Biochemist: The target is a DUF7674 domain-containing protein from Bacteroidota, possibly just one domain of it.

Target sequence: MNDFEKLDIFISKIVKDKLYEMVPEYSYYENEETGIYFFMNEFTSALIDEIEQSQSNKFIDNSFEFINSLGESHNLEIVNIVKVGVLEILYTSEKLKREKIEELLSEKLKPIFRSFSKYYY

Starting minibinder sequence: SELTEEEFDERLREAARQLLDYLGFLFEDTNVEDFADKFVDFVEETSDEDDREDMLEFVEDRIERQEERLQ

Here is the predicted structure of the unmutated complex.
Amino acid sequence: MNDFEKLDIFISKIVKDKLYEMVPEYSYYENEETGIYFFMNEFTSALIDEIEQSQSNKFIDNSFEFINSLGESHNLEIVNIVKVGVLEILYTSEKLKREKIEELLSEKLKPIFRSFSKYYY
Amino acid sequence: SELTEEEFDERLREAARQLLDYLGFLFEDTNVEDFADKFVDFVEETSDEDDREDMLEFVEDRIERQEERLQ
């Protein structure tokens, strides 16, 4: 495993640990080799299911707090994890209203979320 | 290198502190020394003695490049 891969694994672990800290309602059985994008996609899938079942609850609130806080990172790799791992999945979900999701996003993430209109209906 | 084990550990911890700074707003409330402990442990778990020096140099170089991007 080269140094780039090692650092990537470490950062992925830090992001995962922060998610569990900020969103204690989220439960997921992970092996340690789960890539960060797959991990974030699974989280987003659980969030989508929860939004469908409820208008608001602690899991939804904490999830968007985590998403928005992560998106404020100055690290472009972290922002890309949010963009591709979370926002793209939220945007393309047939179960959600995009306008409602956009209202929950930080001002920084709103234009990133809207930019998916170039690629999706 | 003439670095003792303690001097190497100190450089690695400093690199971790700088890395935390670049992770941004989400990690502002993170205990810096706990983060550095995790990074040191990770490097030791994933790198033998020959690889450790390469890893330290790699991380320091990446931090330098990120500082240029932010400025």
């Amino acid at each position: 495993m080269n140094d780039f891969e090692k650092l990537d694994i470490f950062i992925s672990k830090i992001v995962k640990d922060k998610l569990y800290e900020m969103v204690p309602e989220y439960s997921y059985y992970e092996n340690e080799e789960t890539g960060i994008y797959f991990f974030m996609n699974e989280f987003t899938s659980a969030l989508i299911d929860e939004i469908e079942q409820s208008q608001s609850n602690k899991f939804i609130d904490n999830s968007f707090e985590f998403i928005n806080s992560l998106g404020e990172s100055h690290n472009l790799e972290i922002v890309n994890i949010v963009k591709v791992g979370v926002l793209e999945i939220l945007y393309t979900s047939e179960k959600l209203k995009r306008e409602k999701i956009e209202e929950l996003l930080s001002e920084k993430l709103k234009p990133i979320f809207r930019s998916f209109s170039k690629y999706y209906y | 290198s003439e670095l003792t084990e303690e001097e190497f550990d100190e450089r690695l911890r400093e690199a971790a502190r700088q890395l935390l700074d670049y992770l941004g707003f989400l990690f502002e409330d993170t205990n810096v020394e706990d983060f550095a402990d995790k990074f040191v442990d990770f490097v030791e778990e994933t790198s033998d003695e020959d690889d450790r020096e390469d890893m330290l140099e790699f991380v320091e170089d990446r931090i330098e490049r990120q500082e240029e991007r932010l400025q």

Structural biologist: Every structure and binding outcome here is a computational prediction, not a measurement.

Biochemist: In what direction, if any, would the binder mutations L23→Y, F58→L and R62→G move predicted binding?

Structural biologist: Downward, so the starting design remains the current lead. Y23, in helix 1, keeps its backbone hydrogen bond to target S73 and adds contacts with target I11 and N75. But in helix 3, L58 loses target F4 and L7, and glycine at 62 gives up the salt bridge to target E77. Those losses probably outweigh the gain.

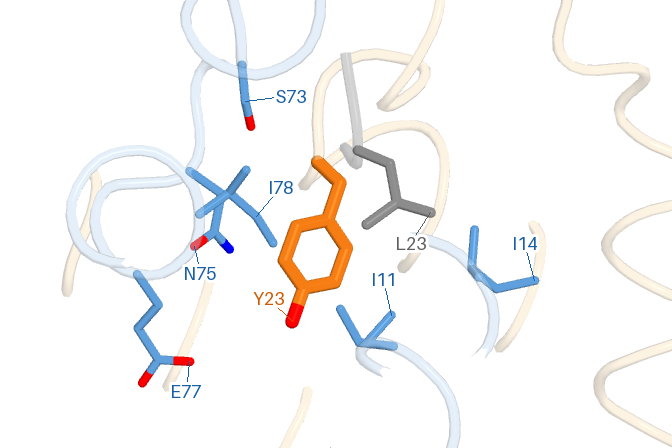
L23→Y near target I11, S73, N75 and I78, with the old side chain gray, the new one orange and target residues blue. Dashes in these pictures mark polar contacts in a single prediction; the text counts only contacts that most of the models share.

Biochemist: How is the computed favourability of binding affected by F27→R, E28→A and M55→F?

Structural biologist: It goes up, and this mutant becomes the current lead. F55, in helix 3, meets target D3, K6 and L7 as methionine did, perhaps filling the space better with its ring. In the loop, R27 gives up target K18, and position 28 has no lasting contact before or after. Binder K38 gains a salt bridge to target D17. No single mutation can take the credit.

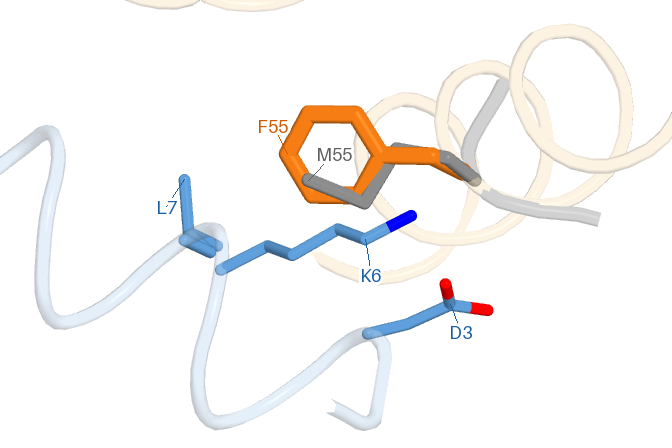
M55→F beside target D3, K6 and L7.

Biochemist: Can you tell me whether T46→M with Q66→L improves or worsens predicted binding?

Structural biologist: It worsens it, and both are dropped. M46, in helix 2, shifts from target M1 to K6, while binder S47 loses its hydrogen bond to that lysine. In helix 3, leucine cannot make the hydrogen bond Q66 offered target N75. Either polar loss could contribute.

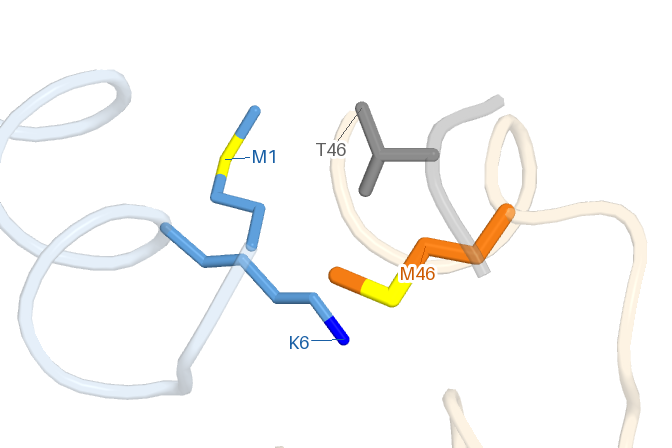
T46→M near target M1 and K6.

Biochemist: Say whether F35→Q with F42→L raises binding in the model.

Structural biologist: It doesn't; it lowers it sharply, so the current lead stands. Both sit in helix 2. Q35 trades nonpolar contact with target F10 and I14 for a hydrogen bond to target D17. L42 keeps target I9 and F10 but no longer reaches K6. Removing both rings likely leaves this hydrophobic surface poorly covered.

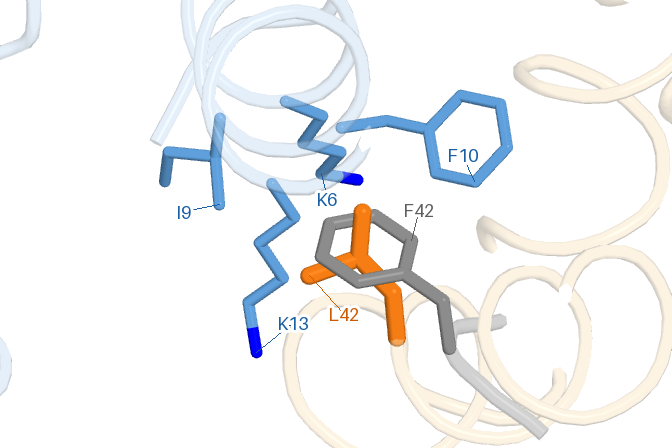
F42→L beside target K6, I9, F10 and K13.

Biochemist: Do D29→G, T30→V, D51→E and L70→Q leave predicted affinity intact?

Structural biologist: No, it is actually predicted to increase, making this the current lead. Loop residue V30 now rests against target I14, which threonine did not, and G29 brushes target K18 and S69. Glycine's flexibility may help the loop settle, since binder A28 and D21 gain backbone hydrogen bonds to target S69 and H74, respectively. In helix 3, position 51 still only grazes target K6, and Q70 loses leucine's contact with target H74.

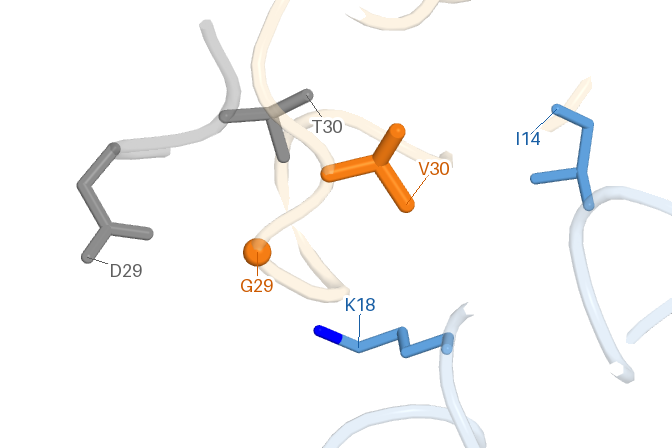
D29→G and T30→V near target I14 and K18, with the old binder laid onto the new pose.

Biochemist: Which way would L19→M, F25→L, K38→L and E51→Y move computed binding?

Structural biologist: Steeply downward; none is kept. Loop residue F25 lies against target I14, V15 and I78, whereas leucine merely skims target K18. L38, in helix 2, forfeits the salt bridge to target D17. M19, in helix 1, retains target L7 and F10, and Y51 makes no lasting contact. The lost ring and charge are plausible causes, along with several vanished backbone hydrogen bonds.

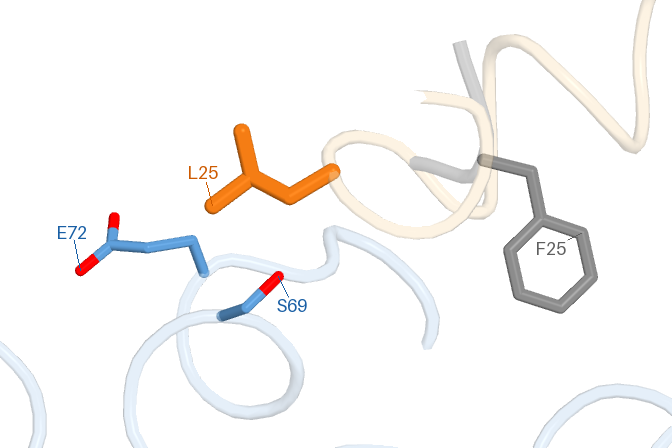
F25→L with target S69 and E72, the old binder laid onto the new pose.

Biochemist: How do L19→R, G29→A, F39→M and F55→E affect the predicted thermodynamics of binding?

Structural biologist: Binding is predicted to be far less favourable, so the current lead stays. No reliable bound arrangement emerges, leaving the new contacts unknown. Before, L19 covered target L7 and F10, F39 in helix 2 met target F10, and F55 met target D3, K6 and L7. Putting charges at 19 and 55, against nonpolar side chains, is probably costly. The two milder changes cannot be judged separately.

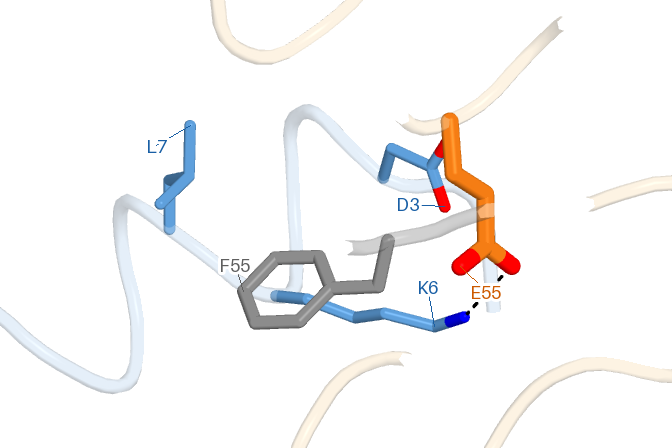
F55→E with target D3, K6 and L7.

Biochemist: Would A28→H, K38→W, F42→Y and F58→Y improve or worsen modelled binding?

Structural biologist: Worsen it greatly, and they are discarded. H28 loses alanine's backbone hydrogen bond to target S69 and its contact with target L70. W38 spreads over target F10, K13 and I14 but cannot pair with D17. Both tyrosines keep their predecessors' contacts, and Y42 adds a hydrogen bond to the backbone of target K6. Added bulk seemingly fails to repay the lost loop and charge interactions.

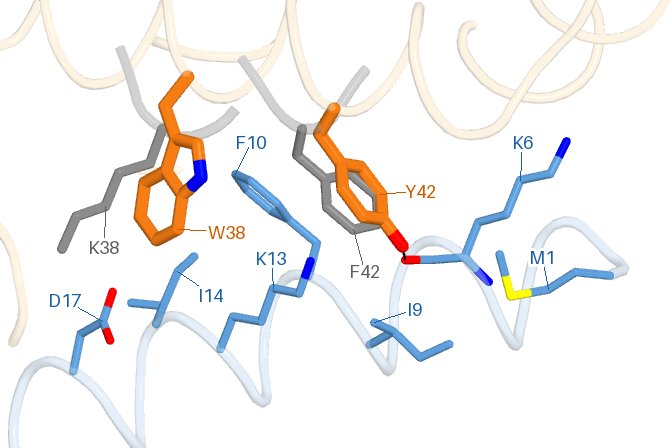
F42→Y and K38→W near target K6, I9, F10, K13, I14 and D17.

Biochemist: Say whether L19→I, Y22→N, G29→K and K38→F raise predicted binding.

Structural biologist: They don't; they lower it substantially, and the current lead holds. I19 keeps target F10 but loses L7. N22, in helix 1, bonds with target H74 as well as N75. However, K29 finds no partner, and neighbouring A28 lets go of target S69 and L70. F38 meets target F10 and K13, but once again the salt bridge is gone, a likely contributor.

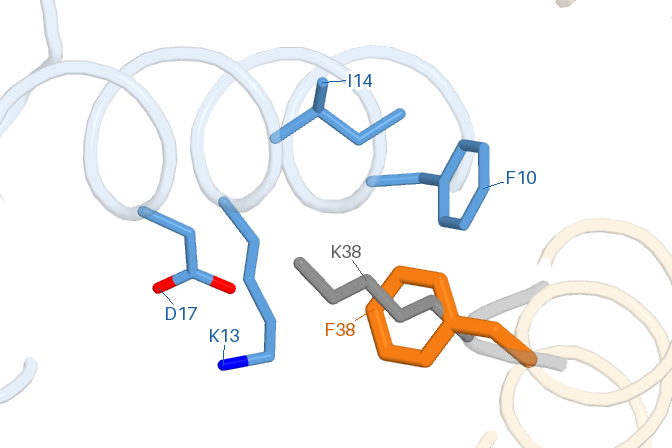
K38→F near target F10, K13, I14 and D17.

Biochemist: Does expected affinity survive L19→E, F25→Y and F55→Y intact?

Structural biologist: No, predicted affinity collapses, and none is carried forward. The complex is too uncertain to read contacts from. All three original residues touch nonpolar target side chains: L19 at L7 and F10, F25 at I14, V15 and I78, and F55 at L7. Burying a carboxylate or unpartnered hydroxyls there could explain it.

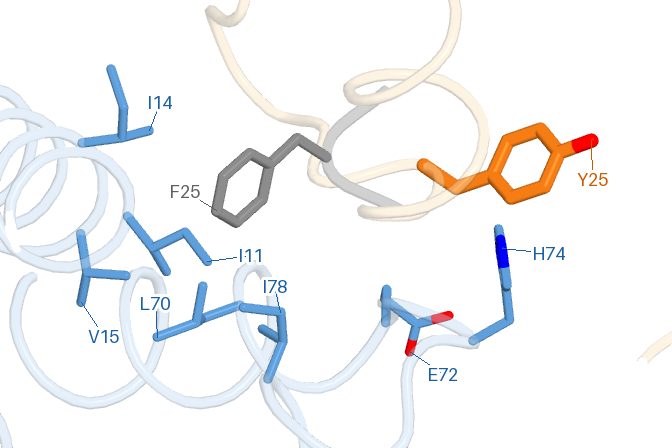
F25→Y near target I11, I14, V15 and I78, with the mutant laid onto the earlier design's pose.

Biochemist: In what direction would L23→I with F58→V shift predicted binding?

Structural biologist: Far downward, leaving the current lead in place. I23 keeps target S73 and I78 but loses I11. V58 retains target D3 and F4 but falls short of L7, as leucine did. Both new side chains branch close to the backbone, which tends to suit helices less well and may fit this surface poorly.

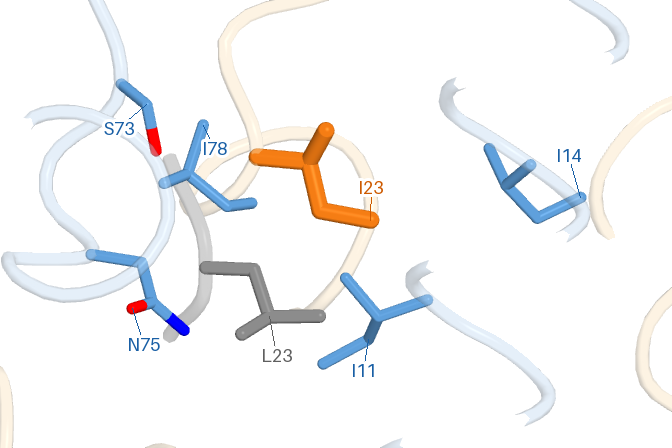
L23→I near target I11, I14, S73, N75 and I78.

Biochemist: What do R11→L and Y22→V do to the computed favourability of binding?

Structural biologist: It rises, and this mutant becomes the current lead. Both are in helix 1. Position 11 has no lasting target contact either way, and V22 keeps tyrosine's backbone hydrogen bond to target N75. Binder T46 and Q70 gain hydrogen bonds to target K6 and H74, respectively. The mutated residues' own contacts don't explain the improvement.

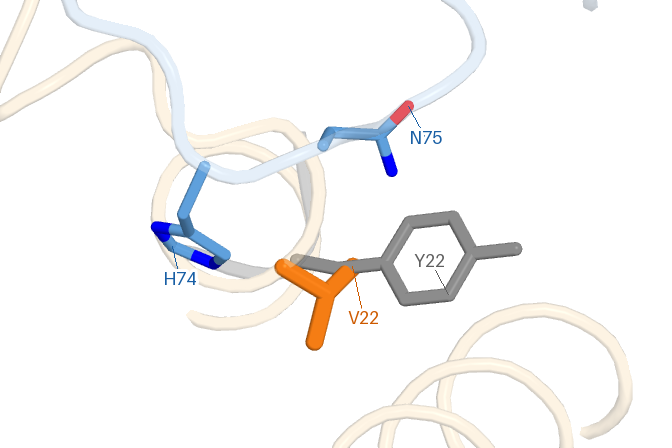
Y22→V beside target H74 and N75.

Biochemist: Can you tell me whether F35→I, D54→S and Q66→F help or harm predicted binding?

Structural biologist: They harm it considerably and are set aside. I35 still touches target F10 and I14. In helix 3, position 54 still only grazes target D3, while F66 gains contact with target N75 and E77. The clearer losses lie in the binder's loop, where A28 releases target S69 and L70, and V30 releases target I14. The effect may therefore be indirect.

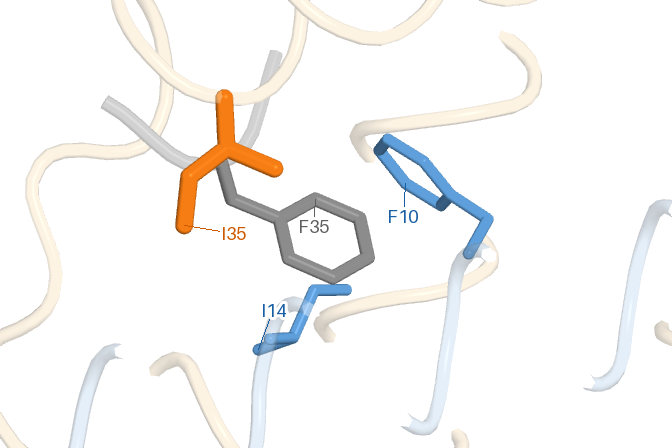
F35→I beside target F10 and I14.

Biochemist: Say whether Q18→D, T46→M and E49→P raise modelled binding.

Structural biologist: They don't; predicted binding is about flat, so the current lead stays. Positions 18, in helix 1, and 49, in helix 3, make no lasting target contact before or after. M46 loses target M1 and the backbone hydrogen bond to target K6. Binder S47 also releases that lysine, but binder E51 forms a salt bridge with it, perhaps compensating.

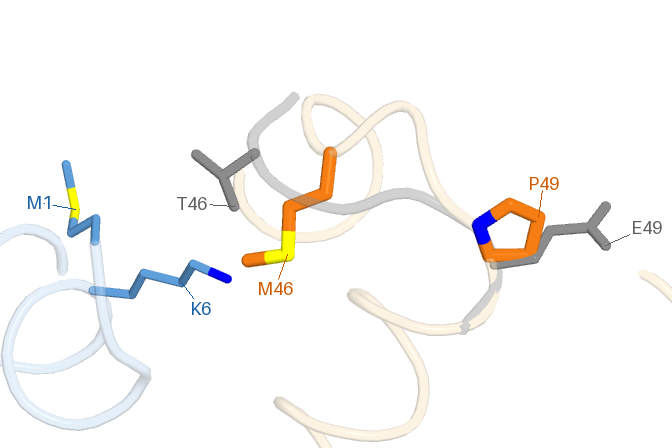
T46→M and E49→P near target M1 and K6.

Biochemist: Do E53→Q and R65→E leave the expected affinity intact?

Structural biologist: Yes, predicted affinity is essentially intact, and without a gain neither is adopted. These helix 3 positions don't engage the target in either form, which probably explains their tolerance of charge changes. Binder Q66 gains a hydrogen bond to target N75 without evident benefit.

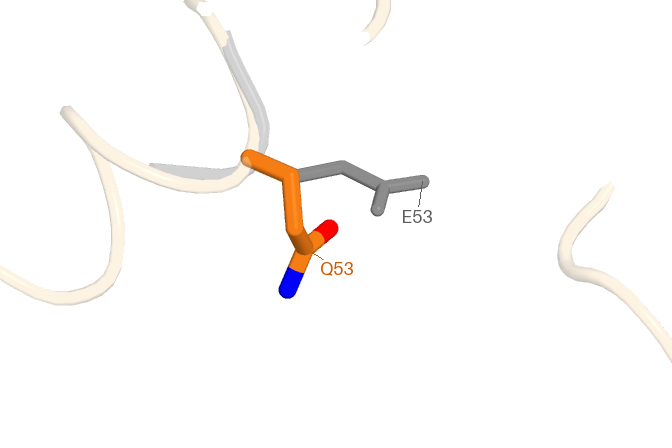
E53→Q, with no target residue close enough to be drawn.

Biochemist: Where, if anywhere, would E2→R, D21→E, V22→A and T46→M move predicted binding?

Structural biologist: It stays about where it is, and the current lead is retained. Position 2, near the binder's N-terminus, remains uninvolved. E21 and A22 preserve hydrogen bonds to target H74 and N75 through the backbone, which presumably allows these side-chain swaps. With M46, target K6 again trades its hydrogen bonds for binder E51's salt bridge.

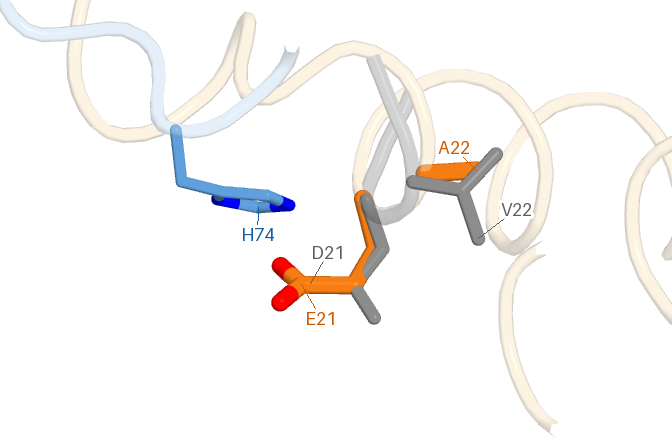
V22→A and D21→E near target H74.

Biochemist: Which design is best overall?

Structural biologist: The one carrying R11→L, Y22→V, F27→R, E28→A, D29→G, T30→V, D51→E, M55→F and L70→Q. It is predicted to bind far better than the start, with a confidently modelled interface.

Final sequence: SELTEEEFDELLREAARQLLDVLGFLRAGVNVEDFADKFVDFVEETSDEDEREDFLEFVEDRIERQEERQQ

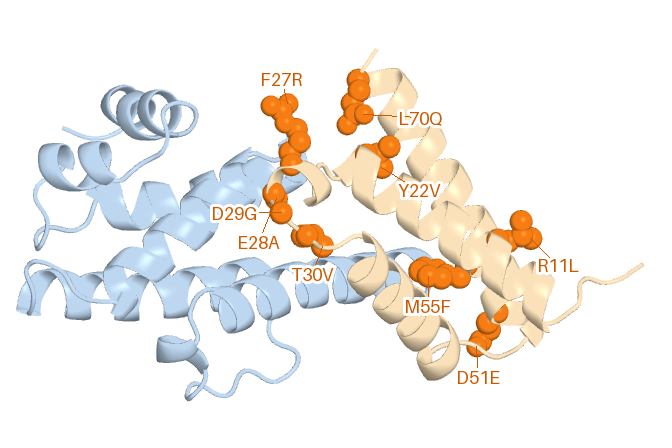
The whole final complex, with the target pale blue, the binder pale orange and side chains that differ from the start as orange spheres.

Biochemist: What does this target want from a binder?

Structural biologist: The predictions favour broad hydrophobic coverage, though grouped mutations make each position's share an inference. Binder F35, F39, F42 and L19 surround target F10, while F55 and F58 cover target L7. Binder L23 meets target I11, and F25 lies against target I14, V15 and I78.

Around that core, they favour positive side chains: binder K38 pairs with target D17 and E21, and binder R62 with target E77. They also favour small loop residues, A28, G29 and V30, and backbone hydrogen bonds from binder positions 21 to 23 to the target's S73 to N75 loop. Target K6 seems to accept either hydrogen bonds or a salt bridge, and binder positions 2, 18, 49, 53 and 65 appear tolerant.

The predictions argue against shrinking the core phenylalanines, putting charges or hydroxyls into that core, enlarging positions 28 and 29, or trading K38 for a hydrophobic residue.